The target is a bacterial HIT domain-containing protein, with this sequence: MTERREWMPRAEWDALVRGEGCPLCVEVAALESVNTYGHTIADLRLSRLRLASNQSVRGYCVLICSKHVREPYELSGKDRRAFFEEMMQAGQALESVFQSIKMNFEILGNAVPHLHCHIIPRYYGDRAPGLPIHPDEEVVHLTVEEYEQQVASIRSTL

The starting nanobody, numbered sequentially along the chain like the target: QVQLVESGGGLVQAGGSLRLSCAVSGRISSNNFGGWFRQAPGKEREFVATIDSDGTSALYADSVKGRFTISRDTAKNMVFLQMNSLKIEDTALYYCAVLDLPGGNLYGRGPLKLYWGQGTQVTVSS

All structures and binding effects described here were computed, and none was measured.

The first variant combined Asp52→Asn in CDR2 with Leu101→Phe in CDR3, and predicted affinity increased. Leu101 had only grazed the target's Tyr37, whereas Phe101 packed against its Pro23 and Val112, nonpolar partners well suited to a flat ring. Position 52 stayed at the edge of the target's Val26 while shedding a negative charge near an acidic surface. Either substitution could have helped, and both entered the template.

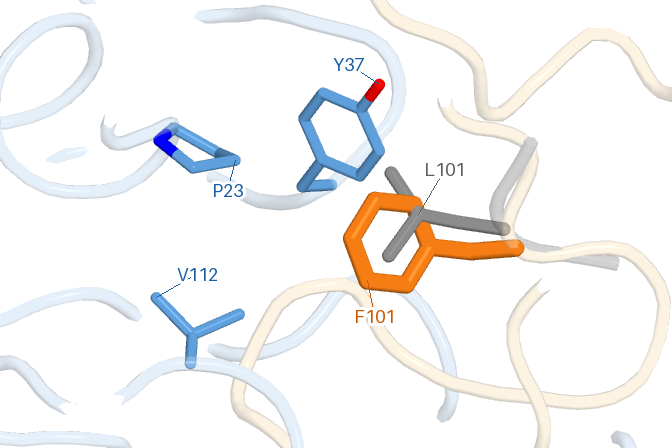
Leu101→Phe near the target's Pro23, Tyr37 and Val112, with the old side chain gray, the new one orange and target residues blue. Only one of the repeated predictions is pictured each time, with dashes for its possible hydrogen bonds; the text follows the consensus of the predictions, so the two can differ.

Ser53→Trp and Thr56→Ser in CDR2, together with the reversal Phe101→Leu, came out behind in the prediction. Trp53 settled against the target's Thr36, but Ser56 lacked the hydrogen bond that threonine had made to its Glu32. Leu101 again failed to engage the target's Pro23 and Val112, which was consistent with the ring being useful, though it did not isolate the effect.

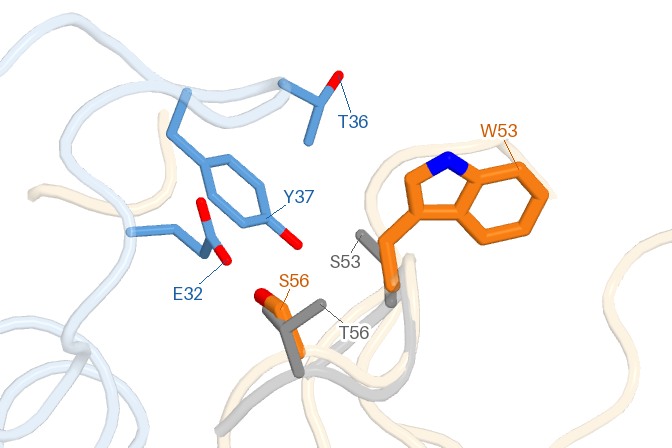
Ser53→Trp and Thr56→Ser beside the target's Glu32, Thr36 and Tyr37.

The calculation strongly disfavored Phe33→Ile in CDR1 with Asn105→Leu and Leu106→Tyr in CDR3. Ile33 lost the target's Val26. Leu105 left the target's Asp136 for Pro23, Leu24 and Tyr37, where Leu106 had been, while Tyr106 reached Val62 and hydrogen-bonded to Glu27 and Arg50, much as the binder's Tyr107 had done in earlier models. The loop seemed to have slipped by a residue, so the new contacts probably just displaced existing ones.

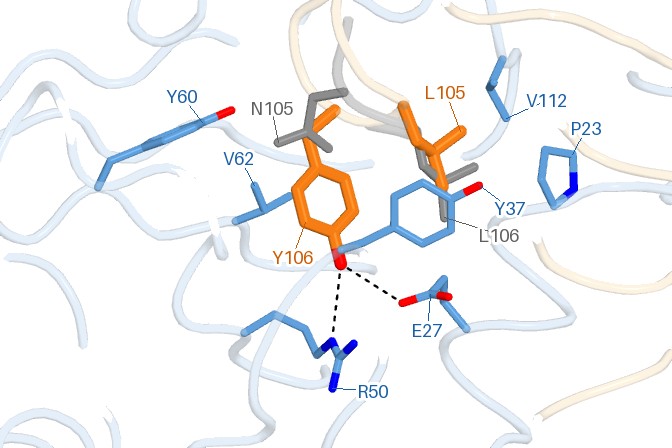
Leu106→Tyr and Asn105→Leu among the target's Pro23, Glu27, Tyr37, Arg50 and Val62.

With Thr56→Ile and Ser57→Ile, the nanobody was far less likely to bind, by the model, and could not be placed reliably. In the template, Thr56 hydrogen-bonded to the target's Glu32, and Ser57 bonded to the backbone of its Val26 while resting on Ala30. Isoleucine has no hydroxyl to serve either role, a plausible cause of the loss.

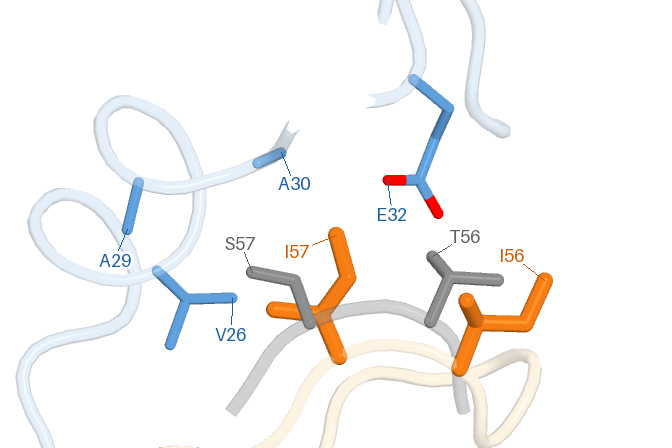
Ser57→Ile and Thr56→Ile near the target's Val26, Ala29, Ala30 and Glu32.

Pairing Leu59→His in CDR2 with Tyr107→Trp in CDR3 sharply decreased predicted affinity. Tyr107 had occupied a pocket lined by the target's Leu24, Tyr37, Val62 and Ile64, with hydrogen bonds to Arg50 and, through its own backbone, His116. Trp107 kept most of this and added packing on the target's His118, but lost the Arg50 bond. His59 lay against the target's Cys25, as leucine had. An overlarge ring or a polar group at a nonpolar contact might each have been costly.

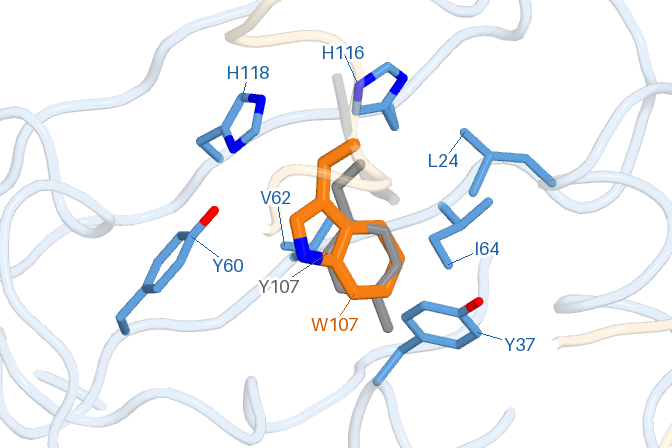
Tyr107→Trp among the target's Leu24, Tyr37, Val62, Ile64, His116 and His118.

Ser57→Arg, Tyr107→Trp and Leu112→Lys were computed to be highly unfavorable together, and gave no dependable model of the complex. Arginine replaced a small hydrogen-bonding residue close to the target's backbone, tryptophan again enlarged the pocket residue, and lysine brought a charge to where CDR3's Leu112 had touched the target's Met8 and Ala111. Any of these could have been responsible.

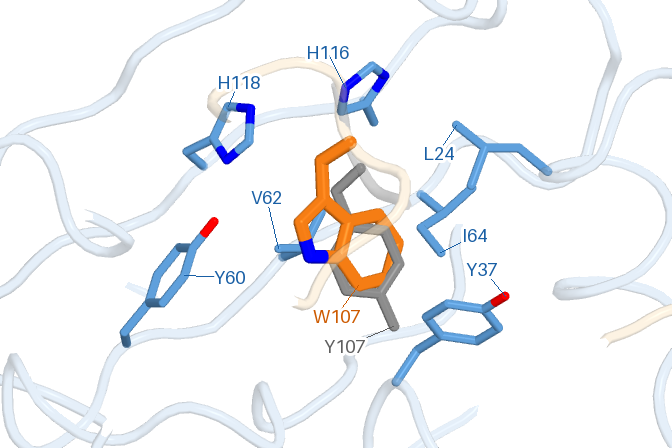
Tyr107→Trp with the target's Leu24, Tyr37, Val62, Ile64 and His116.

A variant carrying Asn31→Ser and Phe33→Trp in CDR1 and Arg109→Ser in CDR3 fell far behind in the prediction, and its position on the target was uncertain. In the template, Asn31 and Phe33 both leaned on the target's Tyr37, with Phe33 also covering Pro23 and Val26. Arg109 formed a salt bridge with the target's Glu106 and a hydrogen bond to His134. Serine could hardly span that distance, and tryptophan may have crowded the CDR1 contact.

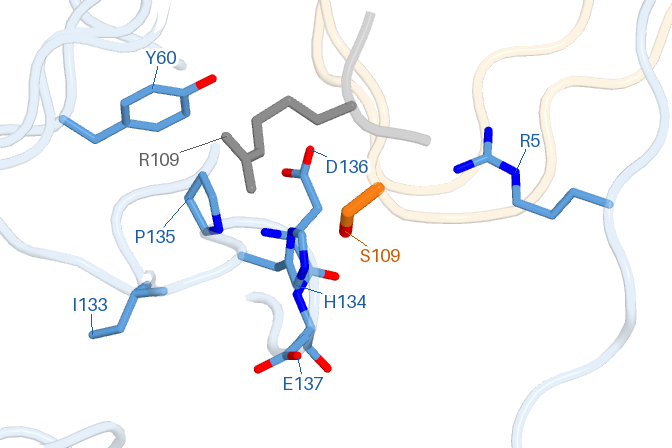
Arg109→Ser near the target's Tyr60, His134, Pro135 and Asp136.

Predicted affinity dropped steeply with Ser57→Asn and Phe101→Glu. Asn57 still touched the target's Ala30 but missed the Val26 backbone bond, suggesting that polarity alone could not replace serine's short reach. Glu101 found no lasting partner, leaving behind the target's Pro23 and Val112, which offer nothing to a carboxylate.

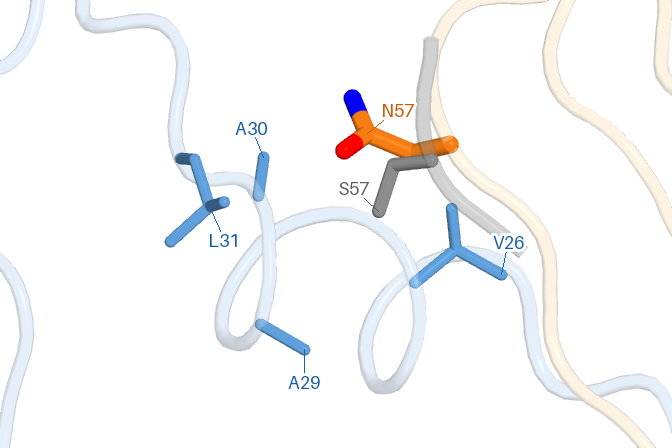
Ser57→Asn beside the target's Val26, Ala29 and Ala30.

Ser53→Trp with Ser57→Val was heavily disfavored by the calculation. Trp53 now rested on the target's Asn35. Val57 packed against the target's Val26, Ala29 and Ala30 but could not make serine's hydrogen bond, and the binder's Thr56 came away from Glu32. Since Trp53 had appeared earlier in a milder loss, valine was the likelier culprit, though it was not tested alone.

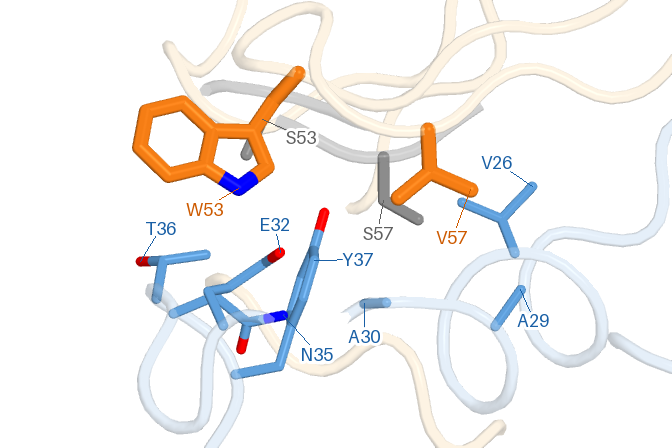
Ser57→Val and Ser53→Trp near the target's Val26, Ala29, Ala30, Glu32 and Asn35.

The single substitution Leu106→Ile made the nanobody more likely to bind, by the model, and was carried into the template. Leucine had touched the target's Pro23, Leu24, Glu27 and Tyr37, and isoleucine retained only Glu27 and Tyr37. Meanwhile the binder's Asp54 recovered a hydrogen bond to the target's Thr36. The local contacts did not explain the gain, though branching nearer the backbone may have suited the shape of CDR3.

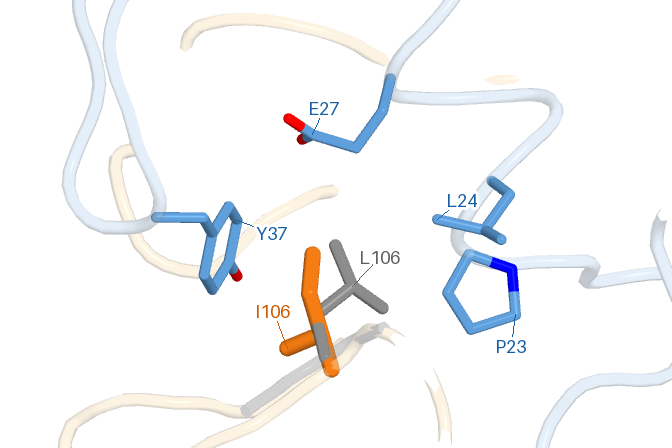
Leu106→Ile against the target's Pro23, Leu24, Glu27 and Tyr37.

Asn31→Asp, Arg109→Gly and Leu114→Trp together left predicted affinity essentially unchanged, and the template was kept. Asp31 stayed on the target's Tyr37, although the binder's Asn32 and Ser53 lost their backbone bonds to it. Gly109 gave up the salt bridge to the target's Glu106 and the packing on Leu108, His118 and Pro135. At the end of CDR3, Trp114 spread across the target's Met8, Glu12 and Leu16, where leucine had reached only Glu12. Gains and losses may have canceled, but the salt bridge appeared dispensable in this combination.

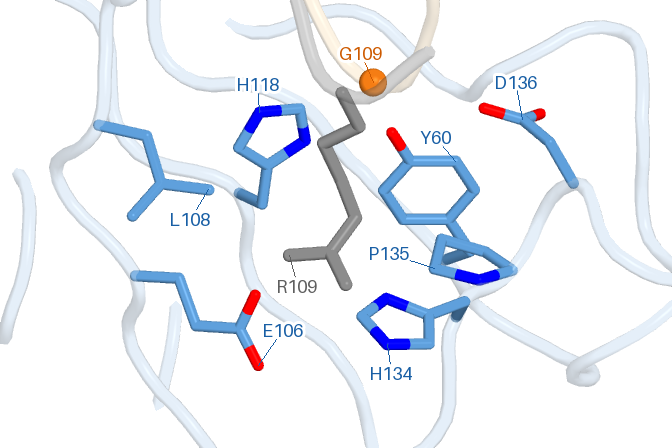
Arg109→Gly near the target's Glu106, Leu108, His118, Pro135 and Asp136.

On its own, Tyr107→Lys was computed to be very unfavorable. Lysine kept the backbone bond to the target's His116, added one to His118 and still touched Val62, but lost Leu24 and Ile64. A thin, charged chain presumably filled this largely hydrophobic pocket poorly, and extra backbone bonding did not make up for the missing ring.

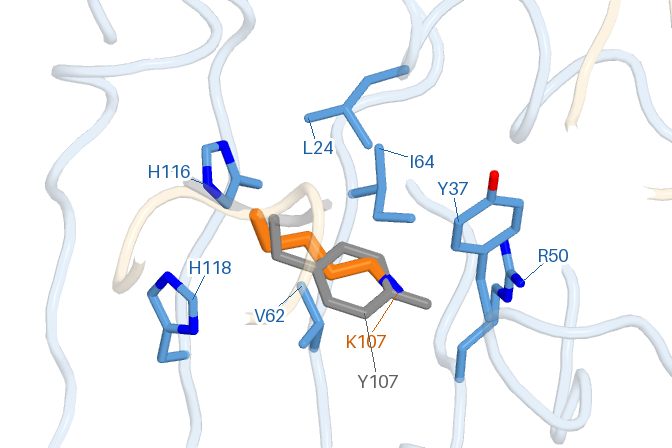
Tyr107→Lys among the target's Leu24, Val62, Ile64, His116 and His118.

Asn105→Ser came out about level in the prediction and was not adopted. Asparagine had hydrogen-bonded to the target's Tyr60 and Asp136. Serine kept only the Asp136 bond, while the binder's Asn52 gained one to the target's Glu27. The Tyr60 bond therefore seemed to be worth little, or to be easily offset.

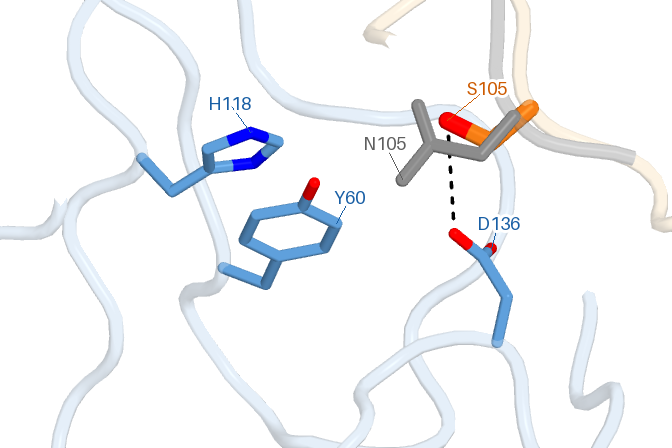
Asn105→Ser with the target's Tyr60, His118 and Asp136.

The calculation disfavored Phe33→Tyr combined with Gly110→Ala in CDR3. Tyr33 preserved the ring's packing and added a hydrogen bond to the target's Glu27, but the binder's Asp54 lost its bonds to the target's Thr36. Ala110, like glycine, only brushed the target's Ala111. The hydroxyl may have nudged CDR2 aside, or alanine may have strained a turn that needed glycine's flexibility.

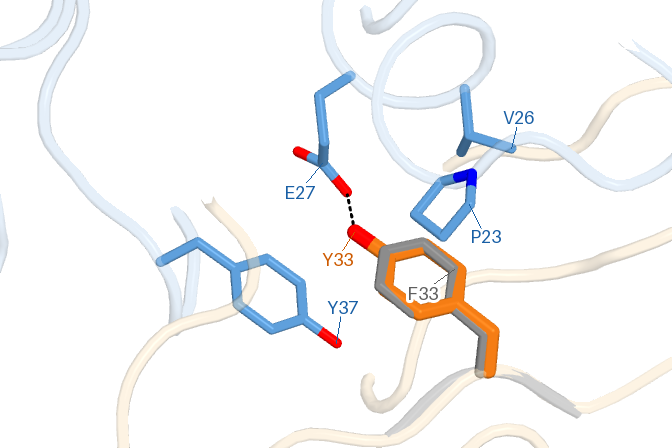
Phe33→Tyr against the target's Pro23, Val26, Glu27 and Tyr37.

Asn105→Ser, Leu112→Val and Leu114→Trp came out ahead in the prediction, giving a new template. Ser105 made only a glancing contact with the target's Asp136. The binder's Val112 touched the target's Met8 as well as Ala111, and Trp114 again covered Met8, Glu12 and Leu16. Elsewhere, Asn52 and Tyr107 gained hydrogen bonds to the target's Glu27 and Arg50, respectively. Because Ser105 alone had been neutral, the broader nonpolar packing from positions 112 and 114 was the likeliest source of the gain.

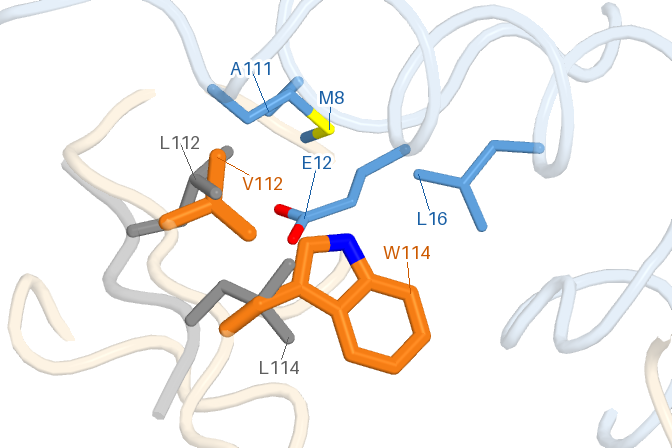
Leu114→Trp and Leu112→Val beside the target's Met8, Glu12, Leu16 and Ala111.

With Asn52→Met in CDR2 and Leu99→Ala and Gly108→Asp in CDR3, binding became much less likely, by the model. Met52 traded its hydrogen bond to the target's Glu27 for packing on Pro23, Val26, Glu27 and Tyr37, apparently pushing the binder's Phe33 off most of that patch. Ala99 no longer reached the target's Leu16 and Pro23. Asp108, unlike glycine, hydrogen-bonded to the target's His116 and to the backbone of its Gly109, Asn110 and Val112. Those bonds may have been poor compensation for burying a charge and disturbing the hydrophobic contacts.

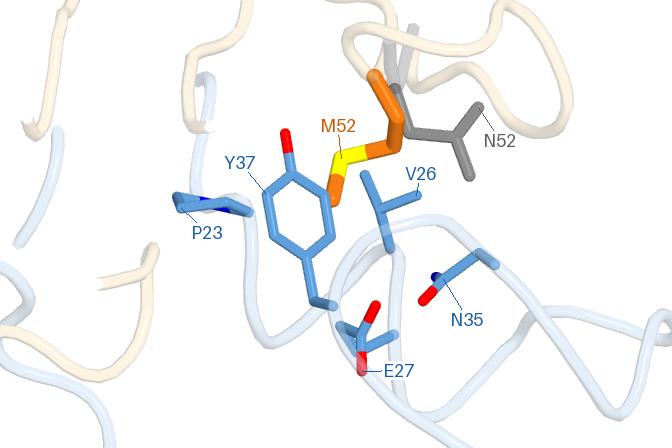
Asn52→Met among the target's Pro23, Val26, Glu27 and Tyr37.

Phe33→Leu with Thr50→His in CDR2 brought a large decrease in predicted affinity. Leu33 held only the target's Pro23, losing Val26, Glu27 and Tyr37. His50 kept threonine's contact with the target's Gly21 and added a hydrogen bond to its backbone, but the binder's Asn52 lost Val26 and Glu27. As with isoleucine earlier, an aliphatic residue at 33 covered less than the ring, although the bulkier histidine may have shared the blame.

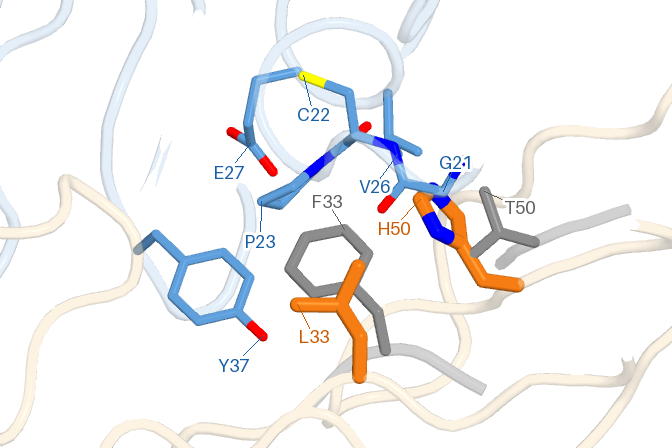
Phe33→Leu and Thr50→His near the target's Gly21, Pro23, Val26, Glu27 and Tyr37.

Asp54→Ser in CDR2 was neither favored nor disfavored by the calculation, so the template stood. Aspartate had hydrogen-bonded to the side chain and backbone of the target's Thr36, whereas serine made no consistent contact. The binder's Thr56 gained a bond to the target's Glu32, and Tyr107 lost its bond to Arg50. Such polar contacts seemed exchangeable at little cost.

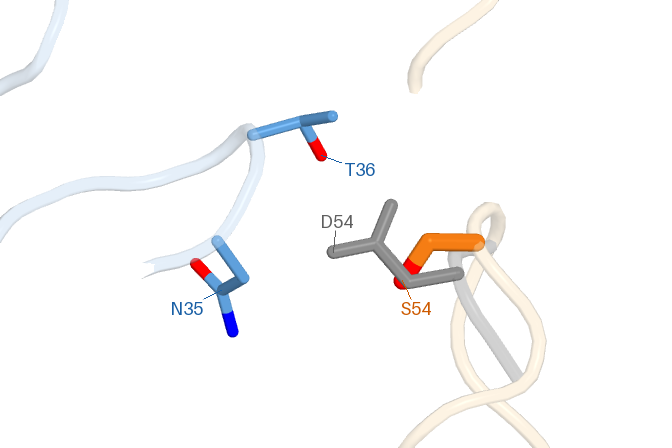
Asp54→Ser beside the target's Asn35 and Thr36.

The best design overall carried Asp52→Asn, Leu101→Phe, Asn105→Ser, Leu106→Ile, Leu112→Val and Leu114→Trp. It came out far ahead of the starting nanobody in the prediction, with a confidently modelled interface.

Its sequence was: QVQLVESGGGLVQAGGSLRLSCAVSGRISSNNFGGWFRQAPGKEREFVATINSDGTSALYADSVKGRFTISRDTAKNMVFLQMNSLKIEDTALYYCAVLDFPGGSIYGRGPVKWYWGQGTQVTVSS

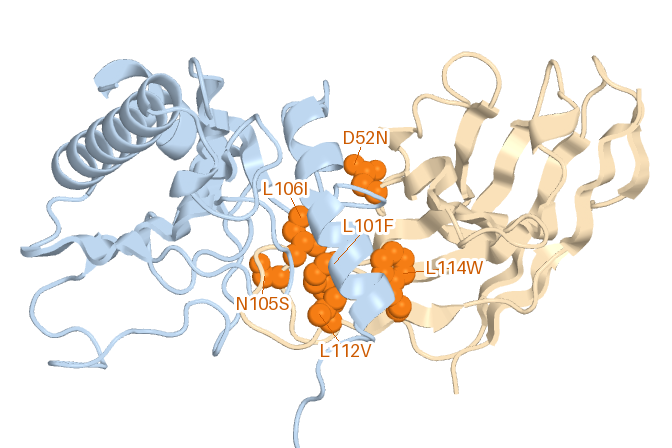
The whole final complex, with the target pale blue, the binder pale orange and side chains that differ from the start as orange spheres.

Against this target, the predictions favored well-fitted rings and nonpolar side chains at the center of the interface. The binder's Tyr107 filled the pocket formed by the target's Leu24, Tyr37, Val62 and Ile64, with Ile106 preferred to leucine beside it. Phe33, Leu99 and Phe101 surrounded the target's Pro23, and Val112 and Trp114 extended the packing toward its Met8 and Leu16. In CDR2, the favored residues were small and polar, notably Ser57 at the backbone of the target's Val26 and Asn52 beside its Glu27. Serine was tolerated at binder positions 54 and 105, and Arg109 could be lost in a variant that also carried Trp114.

The predictions argued against a charge at binder positions 101 or 107, tryptophan at 107, anything larger than serine at 57, and the replacements tried for Phe33. Of these, only Lys107 was tested alone, so the others rest on combined substitutions. Added hydrogen bonds or bulk were not enough for a predicted gain when they came at the expense of the existing fit.